The target was PRTRC system protein C from Chloroflexota, possibly a single domain of it.

Target sequence: MTEQNPNTQPRIFKIGTTTIVEDESMSGKSLNEIKLNLQRTYPEVTHANIRETTLEDGSICYHFISRPGRKG

Starting nanobody (both chains numbered sequentially, without an antibody scheme): EVKLVESGGGLVQPGGSLRLSCAASGSISRFIAIGWYRQTPGKQRDLVADIILHHGTDYGDSVKGRFTISRDNTKNTVYLQMNSLKPEDTAVYYCYGELRNGTQYWGQGTQVTVSS

The predicted pose of the binder on its target:
Amino acid sequence: MTEQNPNTQPRIFKIGTTTIVEDESMSGKSLNEIKLNLQRTYPEVTHANIRETTLEDGSICYHFISRPGRKG
Amino acid sequence: EVKLVESGGGLVQPGGSLRLSCAASGSISRFIAIGWYRQTPGKQRDLVADIILHHGTDYGDSVKGRFTISRDNTKNTVYLQMNSLKPEDTAVYYCYGELRNGTQYWGQGTQVTVSS
């Protein structure tokens, strides 16, 4: 069973210098589900801060920002 | 394969302006993302601005409102207009482009120095 994202614009994910535009396989998945999938290829996503921006067409861009000086 | 060549960097006083250009040796219309990153010594490249194919522009927080990215697909060129420059904008600015399959192309970098 696949849940579709009802938004008209794809979500966009930025990890370092990599840009991933939501495709059909990602449609309907929650941000958390997408993050878990991305962690398999981009382990830096696991502990990254997420910053959101909105592009001119209304698409939400999620920036996964690694914290080089993490507390601990 | 596409080559990206930056130009327009240099030394400028705080509050000044510069316009960077990035000329591509091939079509830029298929890049899913094309734009600019910058890097200071010892740090990773930070997003300055890019154009996401069909969706619009994105900017780093520290440059939003001061920098404007644009492109001309007929000239295969991307521009970065940098206004109200600050010393913290000092960095090497890299043009980059990314294809849908994840392949990335990077320019050689152009130095921008903002100093009084």

All structures and outcomes reported here were computed, and none was measured in an assay.

## Variant 1

The binder's CDR2 received arginine in place of Ile52, serine in place of Thr57, glycine in place of Asp58 and leucine in place of Tyr59. On the target, Ile52 had rested against Ile12 and Leu55, Thr57 had hydrogen-bonded to Glu56, and Asp58 to Thr53 and His63. Tyr59 had no regular partner.

These mutations yielded a binder predicted to grip far less firmly than the current lead, the starting nanobody. No reliable complex emerged. Putting a charge against hydrophobic residues and removing the side chain at 58 were both plausible costs.

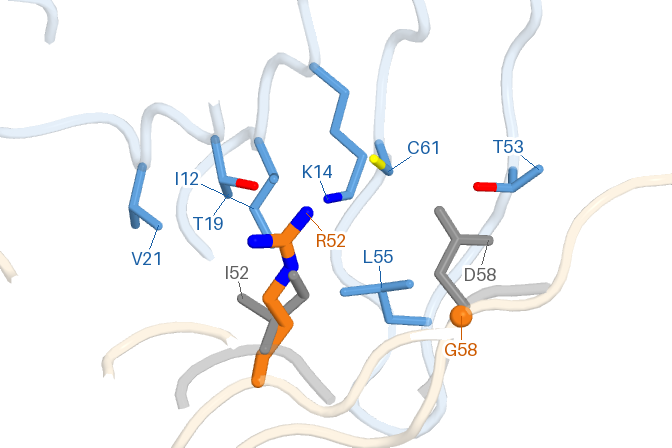
Arg52 and Gly58, overlaid on the earlier design's pose near target Ile12, Thr53 and Leu55, with old side chains gray, new ones orange and target residues blue. Each close-up shows one of several predicted models, with close polar atoms joined by dashes; the text follows the consensus of the predictions, so the two can differ.

## Variant 2

This variant carried leucine in place of Ile52, arginine in place of Thr57, glutamine in place of Tyr59 and arginine in place of Tyr96. The first two sites had contacted target Ile12, Leu55 and Glu56, while Tyr96, in CDR3, had hydrogen-bonded to target Lys14.

In the model it looked like a far worse binder than the current lead. Its placement was uncertain, although repulsion between Arg96 and target Lys14 could have contributed.

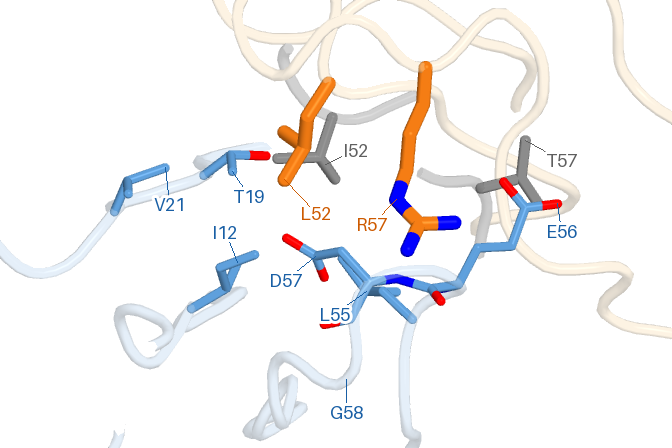
Leu52 and Arg57, overlaid on the earlier design's pose near target Ile12, Leu55 and Glu56.

## Variant 3

The mutations were isoleucine in place of Leu53, leucine in place of Gly56, lysine in place of Thr57 and proline in place of Gln104. Leu53 had made no consistent contact. Gly56 had grazed target Glu56, Thr57 had hydrogen-bonded to it, and CDR3's Gln104 had bonded to target Thr17.

The set underperformed the current lead in predicted binding. Proline could not have reproduced glutamine's side-chain hydrogen bonds, but without a dependable structure the cause remained open.

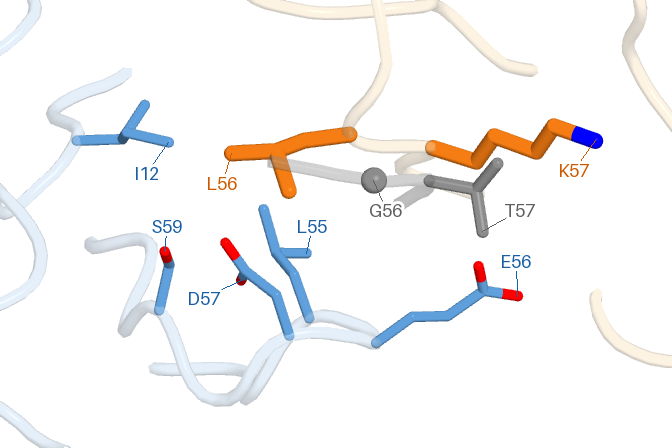
Leu56 and Lys57 with target Leu55, Glu56 and Asp57.

## Variant 4

The binder received valine in place of Ile32, asparagine in place of Ala33, aspartate in place of Thr57 and histidine in place of Glu98. In CDR1, Ile32 and Ala33 had touched target Val21 and Thr19, respectively. Thr57 had bonded to target Glu56, and CDR3's Glu98 to the backbone and side chain of Thr19.

The computed association was weaker than in the current lead, and the binding geometry was unresolved. Disturbance around target Thr19 was one possible reason, and a new acid beside target Glu56 another.

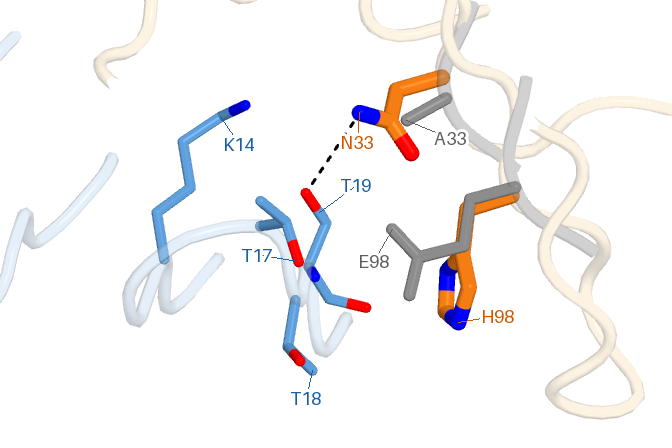
His98 and Asn33 with target Thr17, Thr18 and Thr19.

## Variant 5

CDR2 received tyrosine in place of Ile52, isoleucine in place of His55, tryptophan in place of Asp58 and glutamate in place of Tyr59. His55 had lain against target Pro10 and Ile12 and hydrogen-bonded to Asp57 and Ser59. Ile52 and Asp58 had both touched target Leu55.

Binding was expected to fall sharply, and the model could not position the nanobody reliably. Isoleucine lacked the polar ring of His55, and the two added aromatics may have crowded the interface.

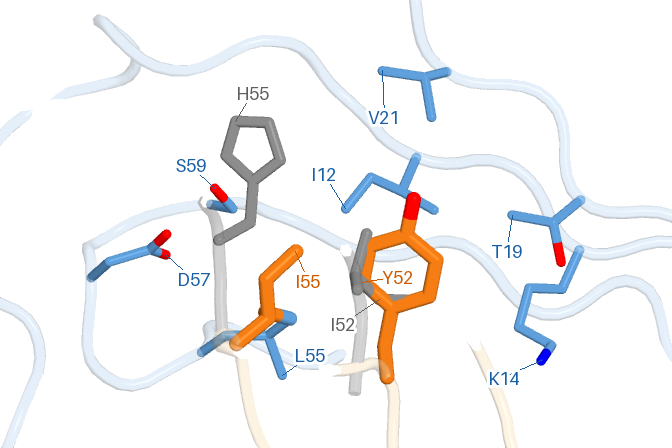
Ile55 and Tyr52 with target Ile12, Leu55, Asp57 and Ser59.

## Variant 6

This variant combined leucine in place of Gly56, lysine in place of Thr57, glutamine in place of Glu98 and proline in place of Gln104. The first two sites had faced target Glu56, and the others had hydrogen-bonded to target Thr19 and Thr17, respectively.

Predicted affinity was about level with the current lead, which was retained. Leu56 settled against target Leu55 and Asp57, Lys57 only brushed Leu55, Gln98 kept the backbone bond to Thr19, and Pro104 lost contact. New packing may have offset lost hydrogen bonds. The three mutations shared with variant 3 were thus tolerable in this combination.

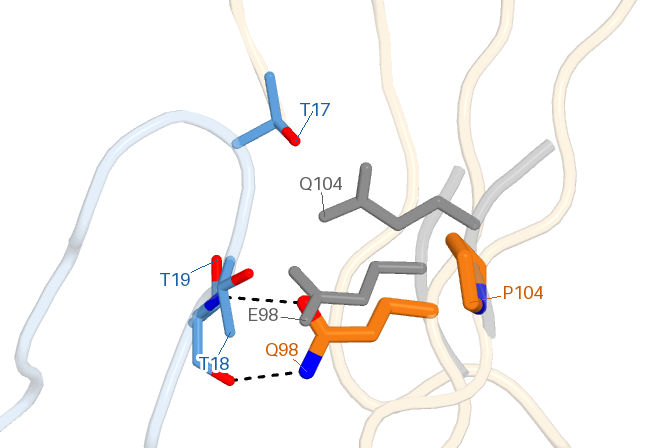
Gln98 and Pro104 with target Thr17, Thr18 and Thr19.

## Variant 7

The sole mutation was arginine in place of Glu98, which had lain along target Thr18 and Thr19 and hydrogen-bonded to the latter.

It yielded a binder predicted to hold the target far less firmly than the current lead, with no trustworthy arrangement of the chains. Glutamate and glutamine can both accept a hydrogen bond from an exposed strand backbone. Arginine is longer, positive and a donor, which probably suited this site poorly.

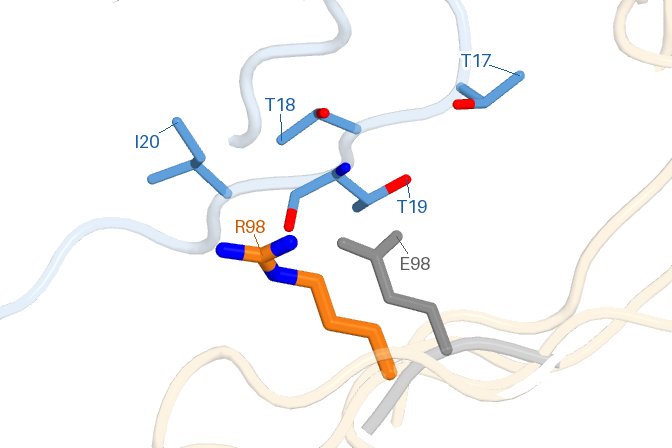
Arg98 with target Thr17, Thr18, Thr19 and Ile20.

## Variant 8

The binder carried isoleucine in place of Thr57, arginine in place of Glu98, tyrosine in place of Arg100 and proline in place of Gln104. Arg100 had no regular partner, whereas the others had hydrogen-bonded to target Glu56, Thr19 and Thr17, respectively.

The variant looked far worse than the current lead in predicted binding and gave no dependable complex. Arg98 alone had caused a large drop, so it was a sufficient explanation.

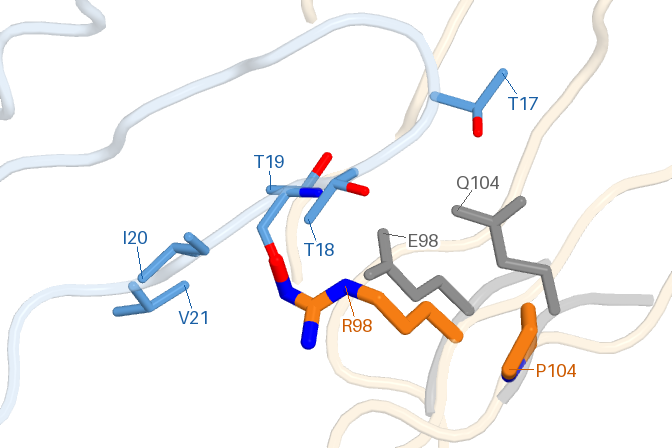
Arg98 and Pro104 with target Thr17 through Val21.

## Variant 9

CDR2 received valine in place of Asp50 and arginine in place of Gly56. Asp50 had formed a salt bridge with target Lys14, and Gly56 had only skimmed target Glu56.

The pair fell far below the current lead in computed binding, and its orientation was uncertain. Valine would have deprived target Lys14 of its countercharge, a likely cost, though Arg56 may also have mattered.

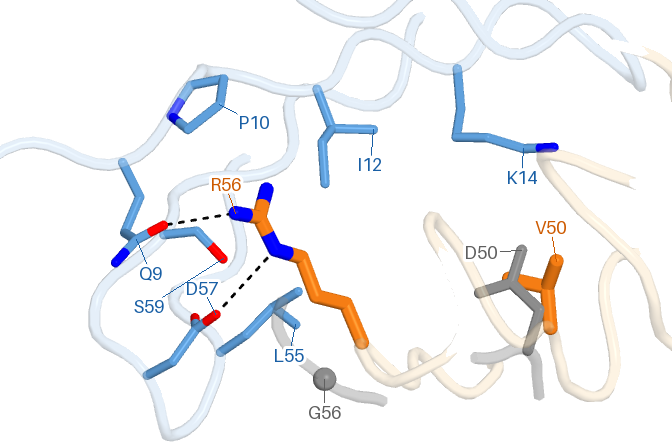
Arg56 and Val50 with target Lys14, Leu55, Asp57 and Ser59.

## Variant 10

The only mutation was leucine in place of Asp58, which had hydrogen-bonded to target Thr53 and His63 and touched Leu55.

The modelled association was stronger than in the current lead, and Leu58 was carried forward. It nestled against target Thr53 and Cys61. The binder's Leu47 moved from target Lys14 to His63, and its Thr57 gained a backbone bond to Glu56. Covering this partly nonpolar strand surface with leucine probably cost less than stripping water from a carboxylate.

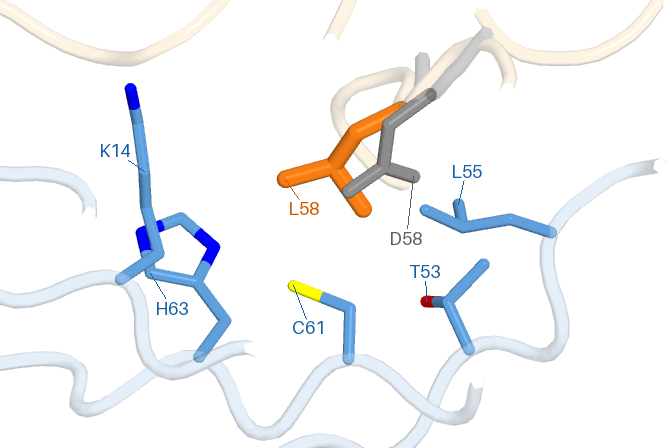
Leu58 with target Thr53, Leu55, Cys61 and His63.

## Variant 11

This variant had lysine in place of Gly56 and tyrosine in place of Glu98. Gly56 had grazed target Leu55 and Glu56, while Glu98 had bonded to both the backbone and side chain of target Thr19.

The model expected binding to fall relative to the current lead. Lys56 formed a salt bridge with target Asp57 and hydrogen bonds to Gln9 and Ser59, while Tyr98 kept the backbone bond to Thr19 but lost the other. The nanobody shifted, and its His55 left target Pro10. The added bulk may have displaced contacts worth more than the new ones.

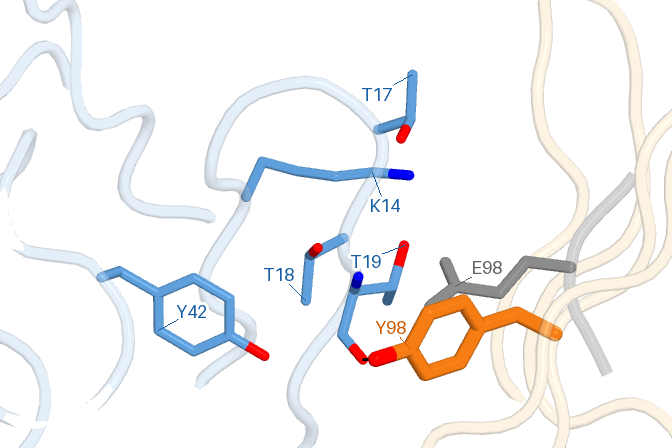
Tyr98 with target Thr17, Thr18 and Thr19.

## Variant 12

The mutations were glycine in place of Arg30, in CDR1, and histidine in place of Tyr96. Arg30 had no lasting contact. In the current lead, Tyr96 had rested against target Thr17 and hydrogen-bonded to its backbone.

Predicted affinity showed a large gain, and both mutations were carried forward. Gly30 stayed clear of the target, and His96 touched Thr17 without the hydrogen bond. The binder's Ile32 gained contact with target Val21, and its Ile52 with Thr19. A smaller ring or a more flexible CDR1 may have allowed closer seating, but the contacts did not explain so large an effect.

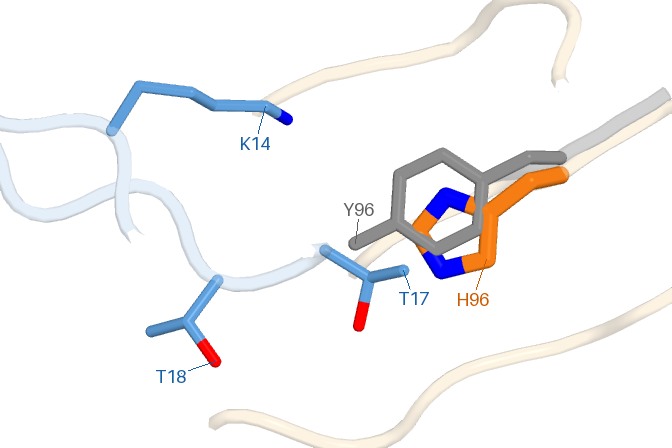
His96 with target Lys14, Thr17 and Thr18.

## Variant 13

The binder received glutamine in place of Ala33, asparagine in place of Asp50, alanine in place of Gly56 and tryptophan in place of Leu58. Ala33 and Gly56 had touched the target only lightly. Asp50 had paired with target Lys14, and Leu58 had lain against Lys14, Thr53 and Cys61.

The resulting binder was predicted to grip far less firmly than the current lead. Gln33 bonded to target Lys14, Thr17 and Thr19, Trp58 bonded to Thr53 and His63, and Ala56 touched Leu55. However, the salt bridge vanished, the nanobody shifted, and its framework Tyr37 lost its bonds to target Lys14 and Gly16. Neutral hydrogen bonds apparently did not compensate for the disruption around Lys14.

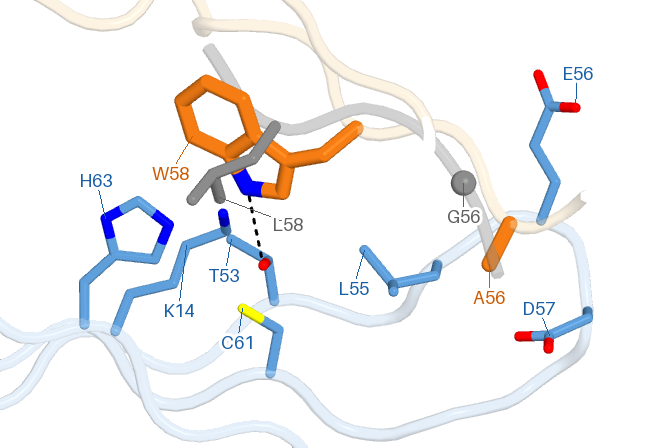
Trp58 and Ala56 with target Thr53, Leu55, Cys61 and His63.

## Variant 14

This variant carried tyrosine in place of Gly56 and histidine in place of Gln104. Gly56 had brushed target Leu55 and Glu56, and Gln104 had hydrogen-bonded to target Thr17.

It looked like a far worse binder than the current lead in the prediction. Tyr56 contacted target Ile12 and Leu55 and bonded to Asp57 and Ser59, while the binder's His55 lost its packing with Pro10 and Ile12. His104 touched target Thr17 without hydrogen bonding. Tyrosine may have competed with His55 for the same surface, although neither mutation was tested alone.

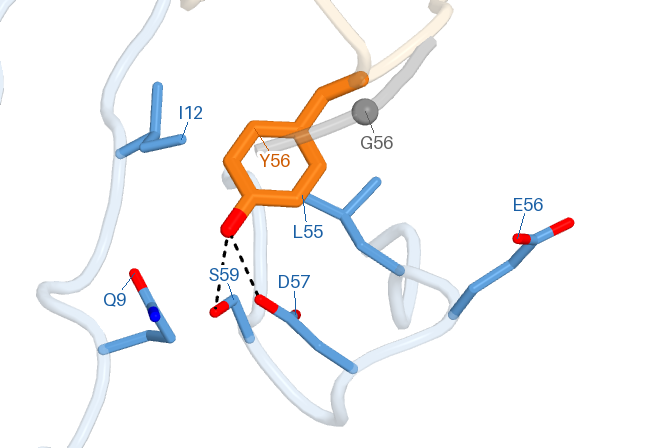
Tyr56 with target Ile12, Leu55, Asp57 and Ser59.

## Variant 15

The mutations were aspartate in place of Leu58 and glutamine in place of Glu98. Leu58 had covered target Lys14, Thr53 and Cys61, and Glu98 had bonded to target Thr19.

The pair underperformed the current lead in computed binding. Asp58 recovered its bonds to target Thr53 and His63 but did not reach Cys61, and Gln98 bonded only to the backbone of Thr19. The binder's Tyr37 lost its bonds to target Lys14 and Gly16. This agreed with the preference for leucine in variant 10, though Gln98 may have contributed.

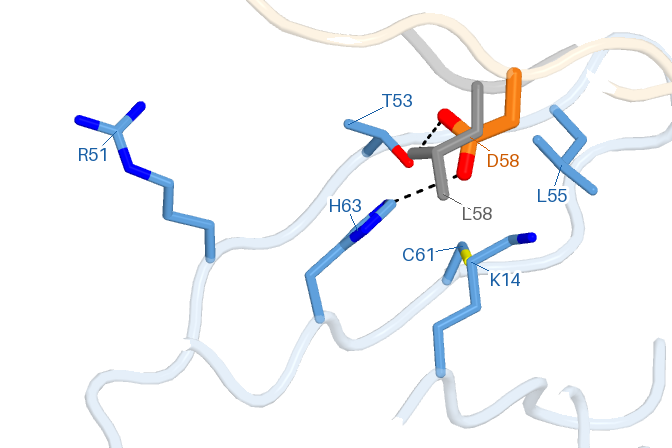
Asp58 with target Lys14, Thr53, Leu55 and His63.

## Variant 16

CDR2 received asparagine in place of Ile52 and phenylalanine in place of Leu58. Ile52 had contacted target Ile12, Thr19 and Leu55, and Leu58 had contacted Lys14, Thr53 and Cys61.

The predicted association was far weaker than in the current lead, and no reliable structure resulted. Asparagine was probably too polar for its surroundings, and phenylalanine may have been too large.

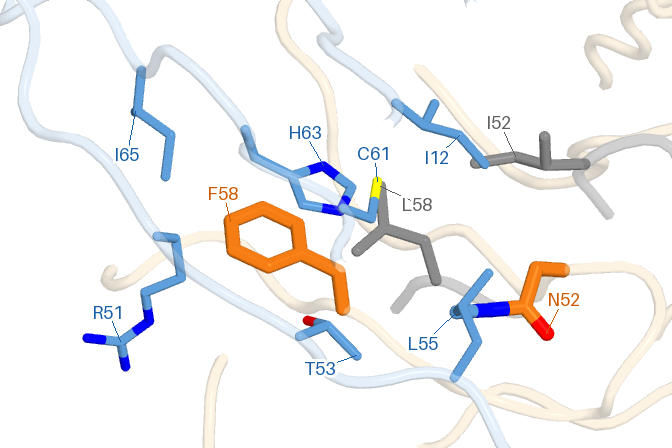
Phe58 and Asn52 with target Ile12, Thr53, Leu55 and Cys61.

## Variant 17

The binder received leucine in place of Ile32, glycine in place of Leu53, lysine in place of Thr57 and lysine in place of Gln104. Ile32 had touched target Thr19 and Val21, and Leu53 had no regular partner. Thr57 had bonded to target Glu56 through backbone and side chain, and Gln104 to Thr17.

The model expected binding to rise, and all four mutations were kept. Leu32 touched only target Thr19, Gly53 made no contact, and Lys57 retained the backbone bond to Glu56. Lys104 lay along target Thr17 and Thr18 and hydrogen-bonded to both. Its longer reach may have helped, but no variant isolated it.

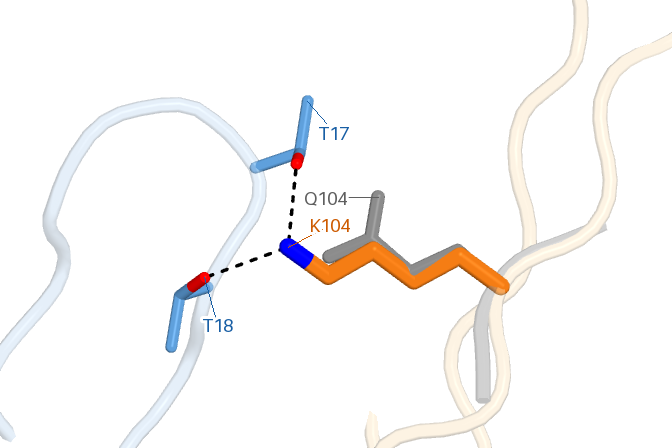
Lys104 with target Thr17 and Thr18.

## Final design and target preferences

The best design was variant 17, which carried Gly30, Leu32, Gly53, Lys57, Leu58, His96 and Lys104. Its interface was modelled with confidence, and it was predicted to bind far better than the starting nanobody.

Final sequence: EVKLVESGGGLVQPGGSLRLSCAASGSISGFLAIGWYRQTPGKQRDLVADIIGHHGKLYGDSVKGRFTISRDNTKNTVYLQMNSLKPEDTAVYYCHGELRNGTKYWGQGTQVTVSS

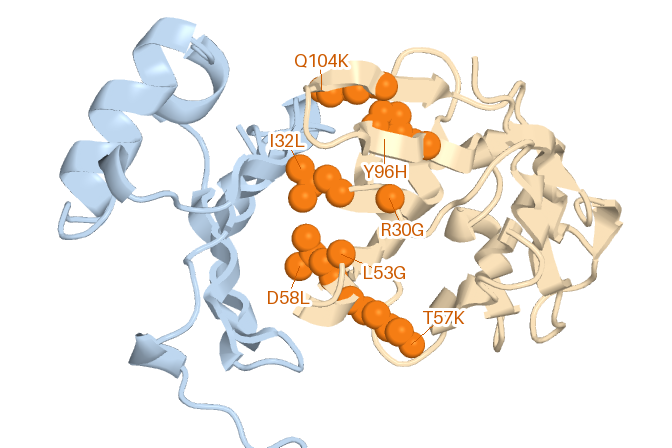
The final complex, with the target pale blue, the binder pale orange and side chains that differ from the start as orange spheres.

The predictions favored aliphatic side chains against the target's strands: leucine at binder position 58 over Thr53 and Cys61, and isoleucine at 52 against Ile12. They also favored polar partners for the target's Thr17 to Thr19 stretch, with glutamate at binder position 98 for Thr19 and, within the best combinations, histidine at 96 and lysine at 104. Only the preferences at 58 and 98 rested on single mutations.

The best design also kept Asp50 and Tyr37 engaged with target Lys14, His55 bonded to target Asp57 and Ser59, and Asp61 paired with target Arg51, although Tyr37 and Asp61 were never varied. Binder position 57 bonded through its backbone and accepted threonine or lysine.

The predictions argued most directly against arginine at binder position 98. With less certainty, they disfavored removing the charge at 50, replacing Ile52 or His55, and placing aromatics at 58. No variant that replaced Gly56 improved on the current lead, so added contacts were best avoided where they displaced existing ones.